Designing a nanobody against a Saprospira ArsR family transcriptional regulator

Target, an ArsR family transcriptional regulator from Saprospira: MPTPVNKSYHFSDQETEIQFQFKDLRKIVLDLRALNHELRQKIVQLLLANGPMTVTQLYVKLRIEQSVASQHLAILRKANIVVAEREGKFIHYHIHQEQLEAVKALLLGLQ

Starting nanobody, numbered sequentially along the chain: EVQLVESGGGLVQAGGSLRLSCVASGIAVDRLSAAWYRQPPGNERDWVATIYKSDLNYADSVKGRFTVSRDNAKNTLYLQMNSLEPEDTATYYCWDFKRDIWGQGTLVTVSS

Modelled complex:
Amino acid sequence: MPTPVNKSYHFSDQETEIQFQFKDLRKIVLDLRALNHELRQKIVQLLLANGPMTVTQLYVKLRIEQSVASQHLAILRKANIVVAEREGKFIHYHIHQEQLEAVKALLLGLQ
Amino acid sequence: EVQLVESGGGLVQAGGSLRLSCVASGIAVDRLSAAWYRQPPGNERDWVATIYKSDLNYADSVKGRFTVSRDNAKNTLYLQMNSLEPEDTATYYCWDFKRDIWGQGTLVTVSS
């Protein structure tokens, strides 16, 4: 028997119950999945330690191929965990602190 | 053309405070994607803080002591530095990381 996908899901205390739509729950799962990878966690740690970095600085420091770094940065960007800034010659990635804190808070609330 | 000019550096005793300014021209400061970096003598540049829209990030070594803010009227980005330590001695730079434009830097010396 499949569980109904539209069933309400509750994360908060009883005083401030919030009813999730299935679309909202799917987004939260995708954001958590973006952090559920060892290499993406290392990328986030580097950005938290070093501030904005180019893909070159990241793949050199991680000792991985450029295409691998770019692929993982794209996943983090789609989850809004990192922001890509471009107008000049280089693209700099930096942490979206508000989103990272939101995802961390959700993770801690599920534990 | 975007230009950034830092000022406000100087000599300060440990435990003291100092406010650095980064005056922007060619862009409104509320549209600036900026970071503060510092270069201690004989060392590489270290990240200090980033401001992006309303989102603020700080390096662990300065968290709770340093604050970034904007003054739109003066088109200026500030770095307020409190509880200064000798380890904070460095040339401080502001950086438009979207356009890859650096200021010339301002020297901060913290004496023990």
């Amino acid at each position: 028997m499949p569980t109904p996908v539209n069933k309400s899901y509750h994360f908060s205390d009883q005083e401030t119950e919030i009813q999730f739509q299935f679309k909202d729950l799917r987004k939260i799962v995708l954001d958590l999945r973006a952090l559920n990878h060892e290499l993406r966690q290392k990328i986030v740690q580097l950005l938290l330690a070093n501030g904005p970095m180019t893909v070159t600085q990241l793949y050199v420091k991680l000792r991985i191929e450029q295409s691998v770094a770019s692929q993982h940065l794209a996943i983090l960007r789609k989850a809004n965990i990192v922001v890509a800034e471009r107008e000049g010659k280089f693209i700099h990635y930096h942490i979206h602190q508000e989103q990272l804190e939101a995802v961390k808070a959700l993770l801690l609330g599920l534990q | 053309e975007v230009q950034l000019v830092e000022s406000g550096g100087g000599l300060v005793q440990a435990g003291g405070s100092l406010r650095l300014s980064c005056v922007a021209s060619g862009i409104a400061v509320d549209r600036l994607s900026a970071a503060w970096y510092r270069q201690p003598p004989g060392n590489e540049r270290d990240w200090v803080a980033t401001i992006y829209k309303s989102d603020l990030n700080y390096a662990d070594s300065v968290k709770g002591r340093f604050t970034v803010s904007r003054d739109n009227a003066k088109n200026t980005l500030y770095l307020q530095m409190n509880s200064l330590e000798p380890e904070d001695t460095a040339t401080y730079y502001c950086w438009d990381f979207k356009r890859d434009i650096w200021g010339q830097g301002t020297l901060v010396t913290v004496s023990s």

All structures, and all effects of mutations on binding, are computed rather than measured.

Problem: What does F97L, in the binder's CDR3, do?

Solution: It is predicted to impair binding. Binder Phe97 rests against target Pro52, Glu85, His92 and His94, and the mutant cannot be placed reliably. The smaller leucine probably covers this patch less well than a flat ring.

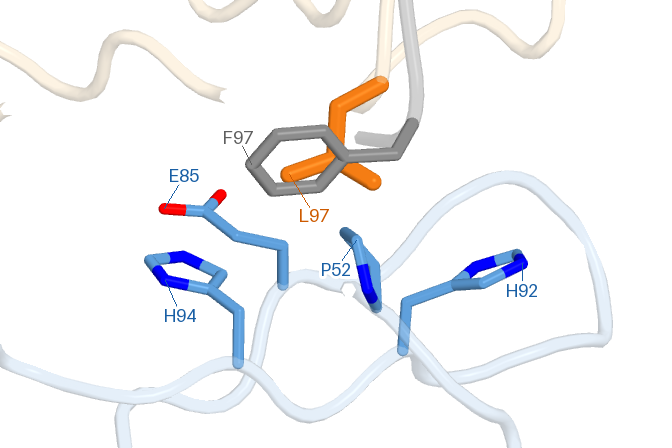
F97L, with the old side chain gray, the new one orange, and target Pro52, Glu85, His92 and His94 blue. In every panel, a dashed line is a polar contact in that particular model; the text follows the consensus of the predictions, so the two can differ.

Problem: How does D55T+R99E compare with the starting design?

Solution: It is a far poorer predicted binder, with no dependable pose. In CDR2, Asp55 hydrogen-bonds to the target backbone at Gln97 and Glu98, while CDR3's Arg99 forms a salt bridge with target Glu87. Threonine may lose those bonds, and glutamate may turn attraction into repulsion.

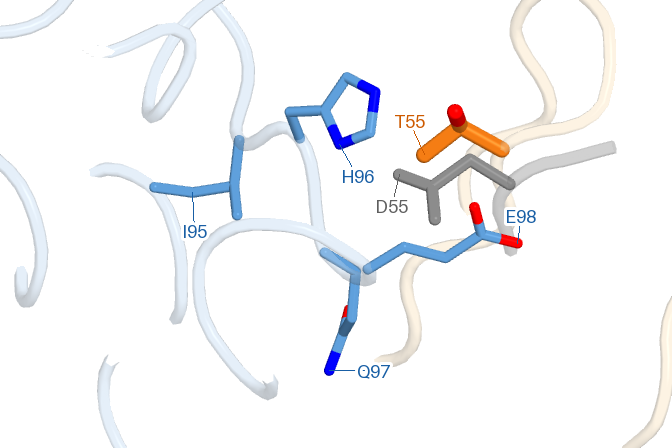
D55T beside target Ile95, His96, Gln97 and Glu98.

Problem: What happens with Y52L+F97W?

Solution: Predicted binding is greatly impaired. Tyr52 in CDR2 lies against target Val83, Glu85 and His94 and hydrogen-bonds to Glu85. Leucine lacks its ring and hydroxyl, and tryptophan may crowd binder Phe97's site, but the mutant's placement is too uncertain to tell.

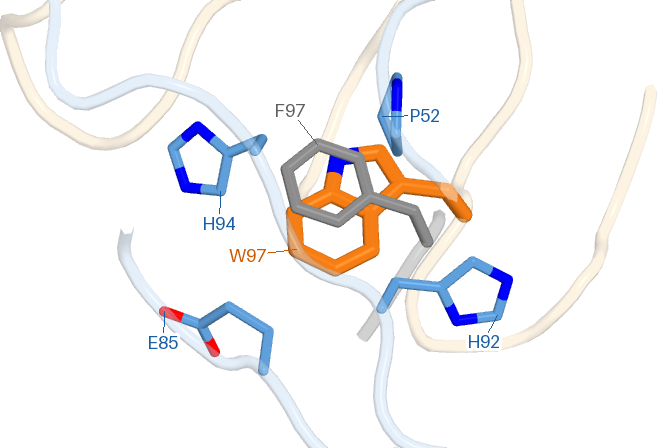
F97W beside target Pro52, Glu85, His92 and His94.

Problem: How does the CDR2 mutant K53R+D55S fare?

Solution: It is a poorer predicted binder. Binder Lys53 has no consistent target contact, while serine may be too short to keep binder Asp55's hydrogen bonds. Without a reliable pose, this remains a guess.

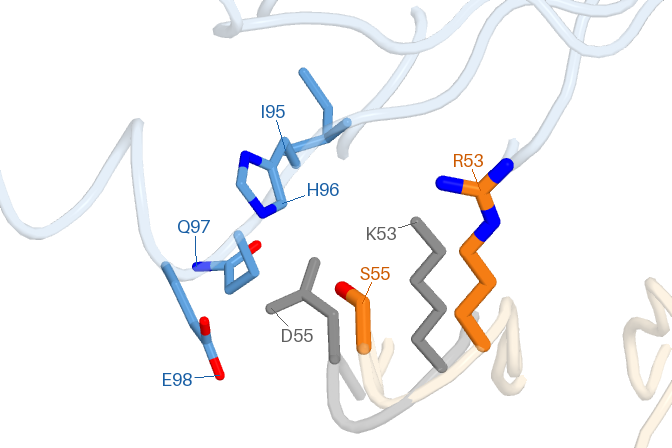
K53R+D55S near target Ile95, His96, Gln97 and Glu98.

Problem: What is the effect of Y52W?

Solution: It is predicted to improve binding and gives the best design so far. Binder Trp52 keeps the contacts with target Val83 and His94 and the hydrogen bond to Glu85, but leans on target His96 instead of Glu85. The larger ring plausibly spans this surface better.

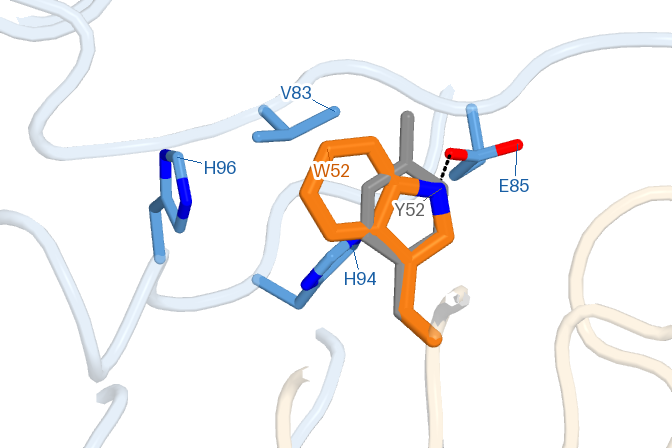
Y52W against target Val83, Glu85, His94 and His96.

Problem: Starting from that design, what does W52Y+D55E do?

Solution: It sharply impairs predicted binding. The restored tyrosine gives up target His96. Binder Glu55 still bonds to the target backbone but no longer nestles against His96 and Gln97. The loss exceeds the gain from Y52W, suggesting that the longer acid adds its own cost.

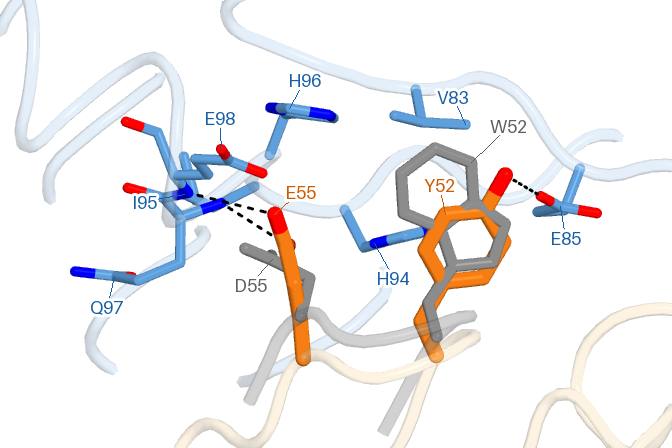
W52Y+D55E with target Val83, Glu85 and His94 through Glu98.

Problem: How does A59V+W95T, spanning CDR2 and CDR3, fare?

Solution: This far better predicted binder becomes the best design so far. Binder Val59 grazes target Leu48 and Ala49, where alanine made no lasting contact, while binder Thr95 gives up tryptophan's packing against target Pro52 and His92. Binder Trp47 gains contact with target Pro52, and binder Asn57 with target Ile95, but binder Tyr37, Trp52 and Lys98 lose hydrogen bonds. These contacts do not readily explain so large a gain, and neither mutation can be credited alone.

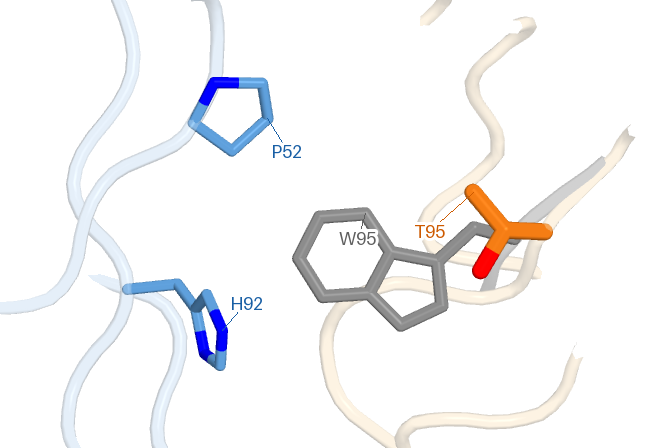
W95T near target Pro52 and His92.

Problem: With those mutations kept, what follows from D55E+K98R?

Solution: The pair is predicted to impair binding severely. Binder Glu55 keeps the bonds to the target backbone but now presses against target Glu98, possibly increasing repulsion. Binder Arg98 adds a hydrogen bond to the backbone of target Arg86, while binder Asn57 loses its packing against target Ile95 and Gln97.

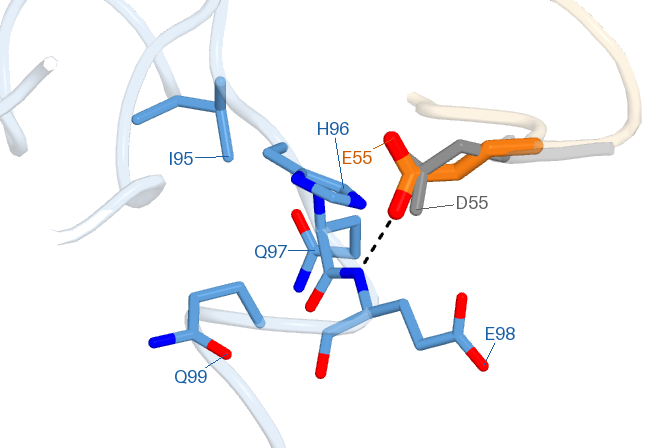
D55E beside target Ile95 through Gln99.

Problem: How does N57Q+F97R compare with the best design so far?

Solution: It is a much poorer predicted binder. In CDR2, Gln57 trades packing against target Ile95 and Gln97 for a bond to the Ile95 backbone. Binder Arg97 keeps target Pro52 and forms a salt bridge with Glu87, but leaves Glu85, His92 and His94. The new polar contacts apparently cannot replace the lost packing.

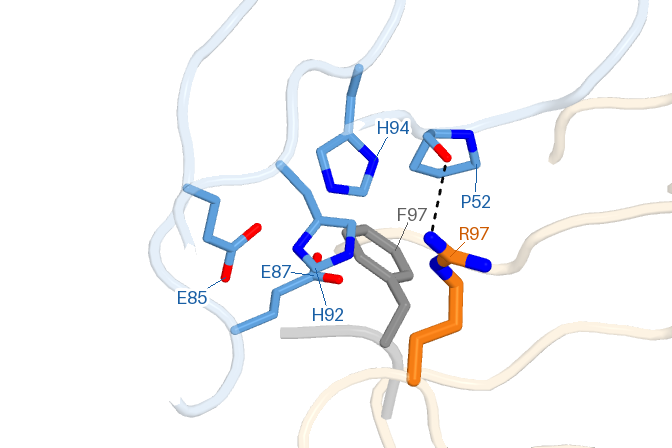
F97R among target Pro52, Glu85, Glu87, His92 and His94.

Problem: What does K98Y do in CDR3?

Solution: Predicted binding is heavily impaired. Binder Lys98 runs along target Glu85, Arg86 and Glu87, and the mutant has no trustworthy pose. A flexible, positive side chain probably suits this mostly acidic strand better than a bulky neutral ring.

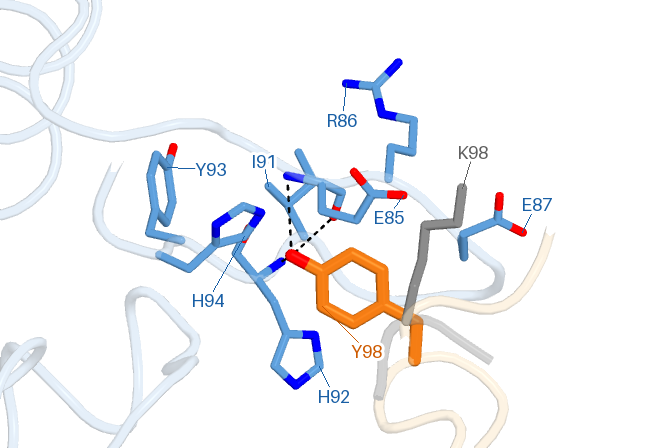
K98Y near target Glu85 through Glu87 and Ile91 through His94.

Problem: What is the outcome of D55Y?

Solution: The mutant is a far poorer predicted binder. The nanobody shifts, and its Tyr55 meets target Pro52 and His94 instead of bonding to the backbone of Gln97 and Glu98. Binder Trp52 also loses target Val83. The ring likely cannot fit where aspartate sits.

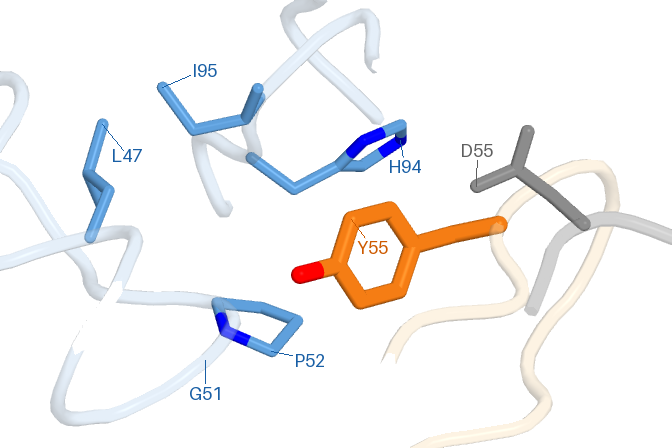
D55Y, with the old binder laid onto the new pose, near target Leu47, Gly51, Pro52, His94 and Ile95.

Problem: How does T50L+L56R, in CDR2, affect the design?

Solution: It is predicted to improve binding, making this the best design so far. Binder Thr50 only brushes target Pro52, whereas leucine settles against Pro52 and His94. Binder position 56 skims target Gln97 before and after, and binder Asn57 loses some packing. Leucine's nonpolar reach is a plausible cause, though it is not tested alone.

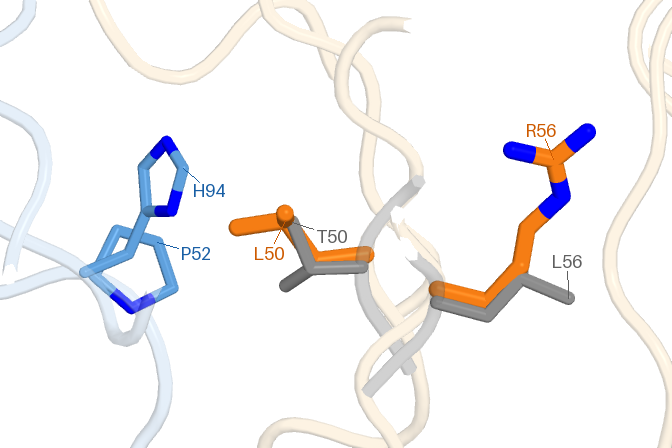
T50L+L56R with target Pro52 and His94.

Problem: On this new background, what does N57Y+Y58L do?

Solution: It greatly impairs predicted binding. Binder Tyr57 lies against target Ile95 and Gln97 but lacks asparagine's hydrogen bond to the Ile95 backbone. Binder Leu58 loses tyrosine's faint contact with target Leu48. Either loss may matter.

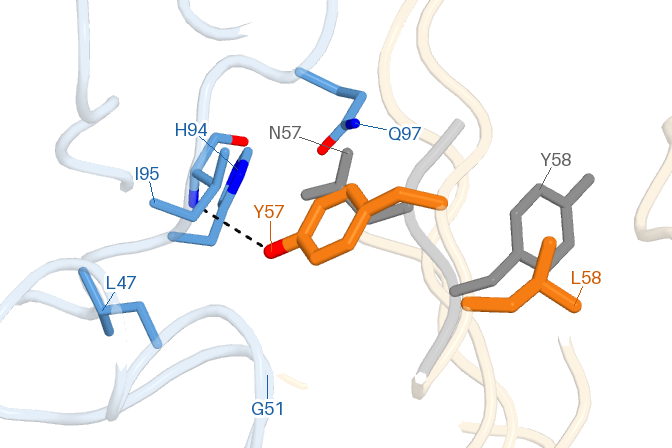
N57Y+Y58L near target Leu47, Gly51, His94, Ile95 and Gln97.

Problem: What comes of S33Y+L50T?

Solution: The result is a much poorer predicted binder. Ser33 in CDR1 hydrogen-bonds to target Glu85, whereas tyrosine rests on it and bonds to target Glu87. Binder Thr50 surrenders most of leucine's packing, and binder Phe97 and Arg99 lose contact with target Glu85 and Glu87, respectively. Both crowding and lost packing may contribute.

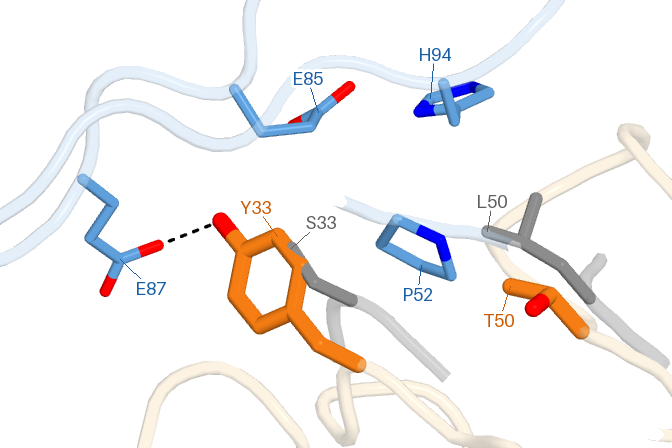
S33Y+L50T with target Pro52, Glu85, Glu87 and His94.

Problem: How does D55S fare on its own?

Solution: It is predicted to impair binding. Binder Ser55 scarcely reaches target Gln97 and Glu98, losing aspartate's packing and hydrogen bonds. Those interactions seem worth more than relief from the nearby negative charge of target Glu98.

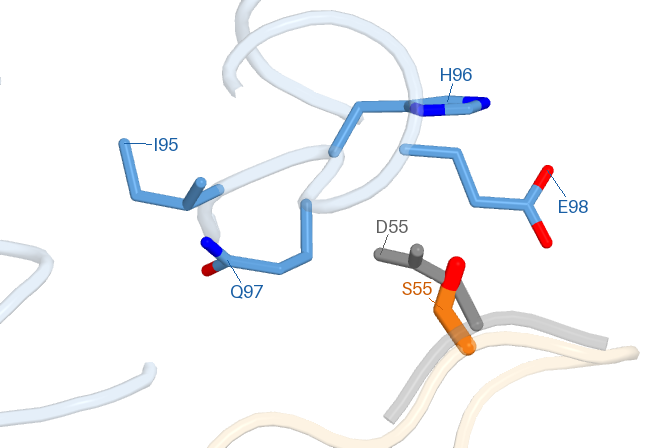
D55S beside target Ile95, His96, Gln97 and Glu98.

Problem: What is the effect of S33T+S54A?

Solution: This mutant is a poorer predicted binder. Binder Thr33 keeps the hydrogen bond to target Glu85 and adds packing, while binder Ala54 loses serine's light touch on target Glu98. Binder Lys98 and Arg99 even gain salt bridges, so the contacts leave the decline unexplained.

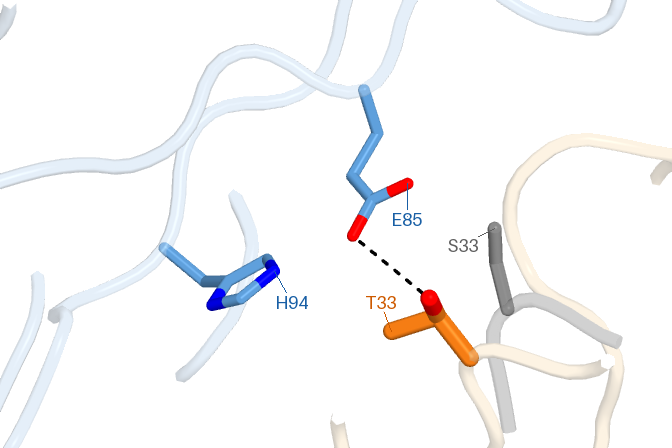
S33T beside target Glu85 and His94.

The best design overall, T50L+Y52W+L56R+A59V+W95T, is a far better predicted binder than the start and has a confidently modelled interface: EVQLVESGGGLVQAGGSLRLSCVASGIAVDRLSAAWYRQPPGNERDWVALIWKSDRNYVDSVKGRFTVSRDNAKNTLYLQMNSLEPEDTATYYCTDFKRDIWGQGTLVTVSS

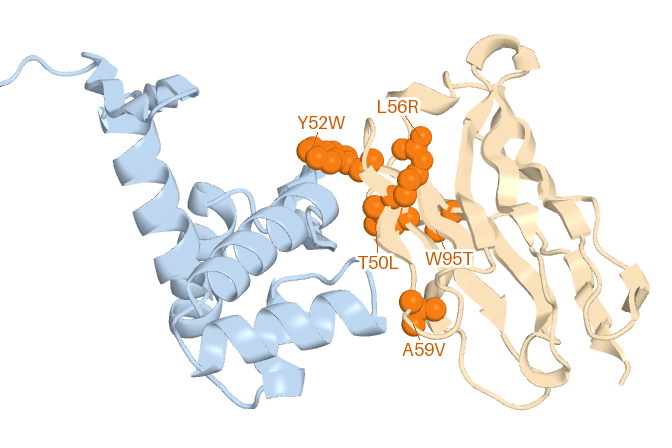
The final complex, with the target pale blue, the binder pale orange and the mutated side chains as orange spheres.

Against this target, the predictions favor aromatic and nonpolar cover for the surface around its Pro52 and His94. The binder supplies this through Phe97, Trp52 and Leu50, with framework Trp47 lying along target Ala49 through Pro52. Valine at binder position 59 and threonine at 95 are strongly favored as a pair, while binder Leu50 is favored together with Arg56.

Around that patch, the predictions favor short polar side chains: binder Asp55 and Asn57 bond to the target backbone, and binder Ser33 to target Glu85. Positive Lys98 and Arg99 on the binder lie along the target's acidic strand.

The predictions argue against replacing binder Phe97 or Asp55, or placing a ring at binder position 98. Rings at binder positions 33 and 57 and an acid at 99 also look unfavorable, though each appears only alongside another mutation. Extra hydrogen bonds and salt bridges are an unreliable guide, since several poorer predicted binders gain them.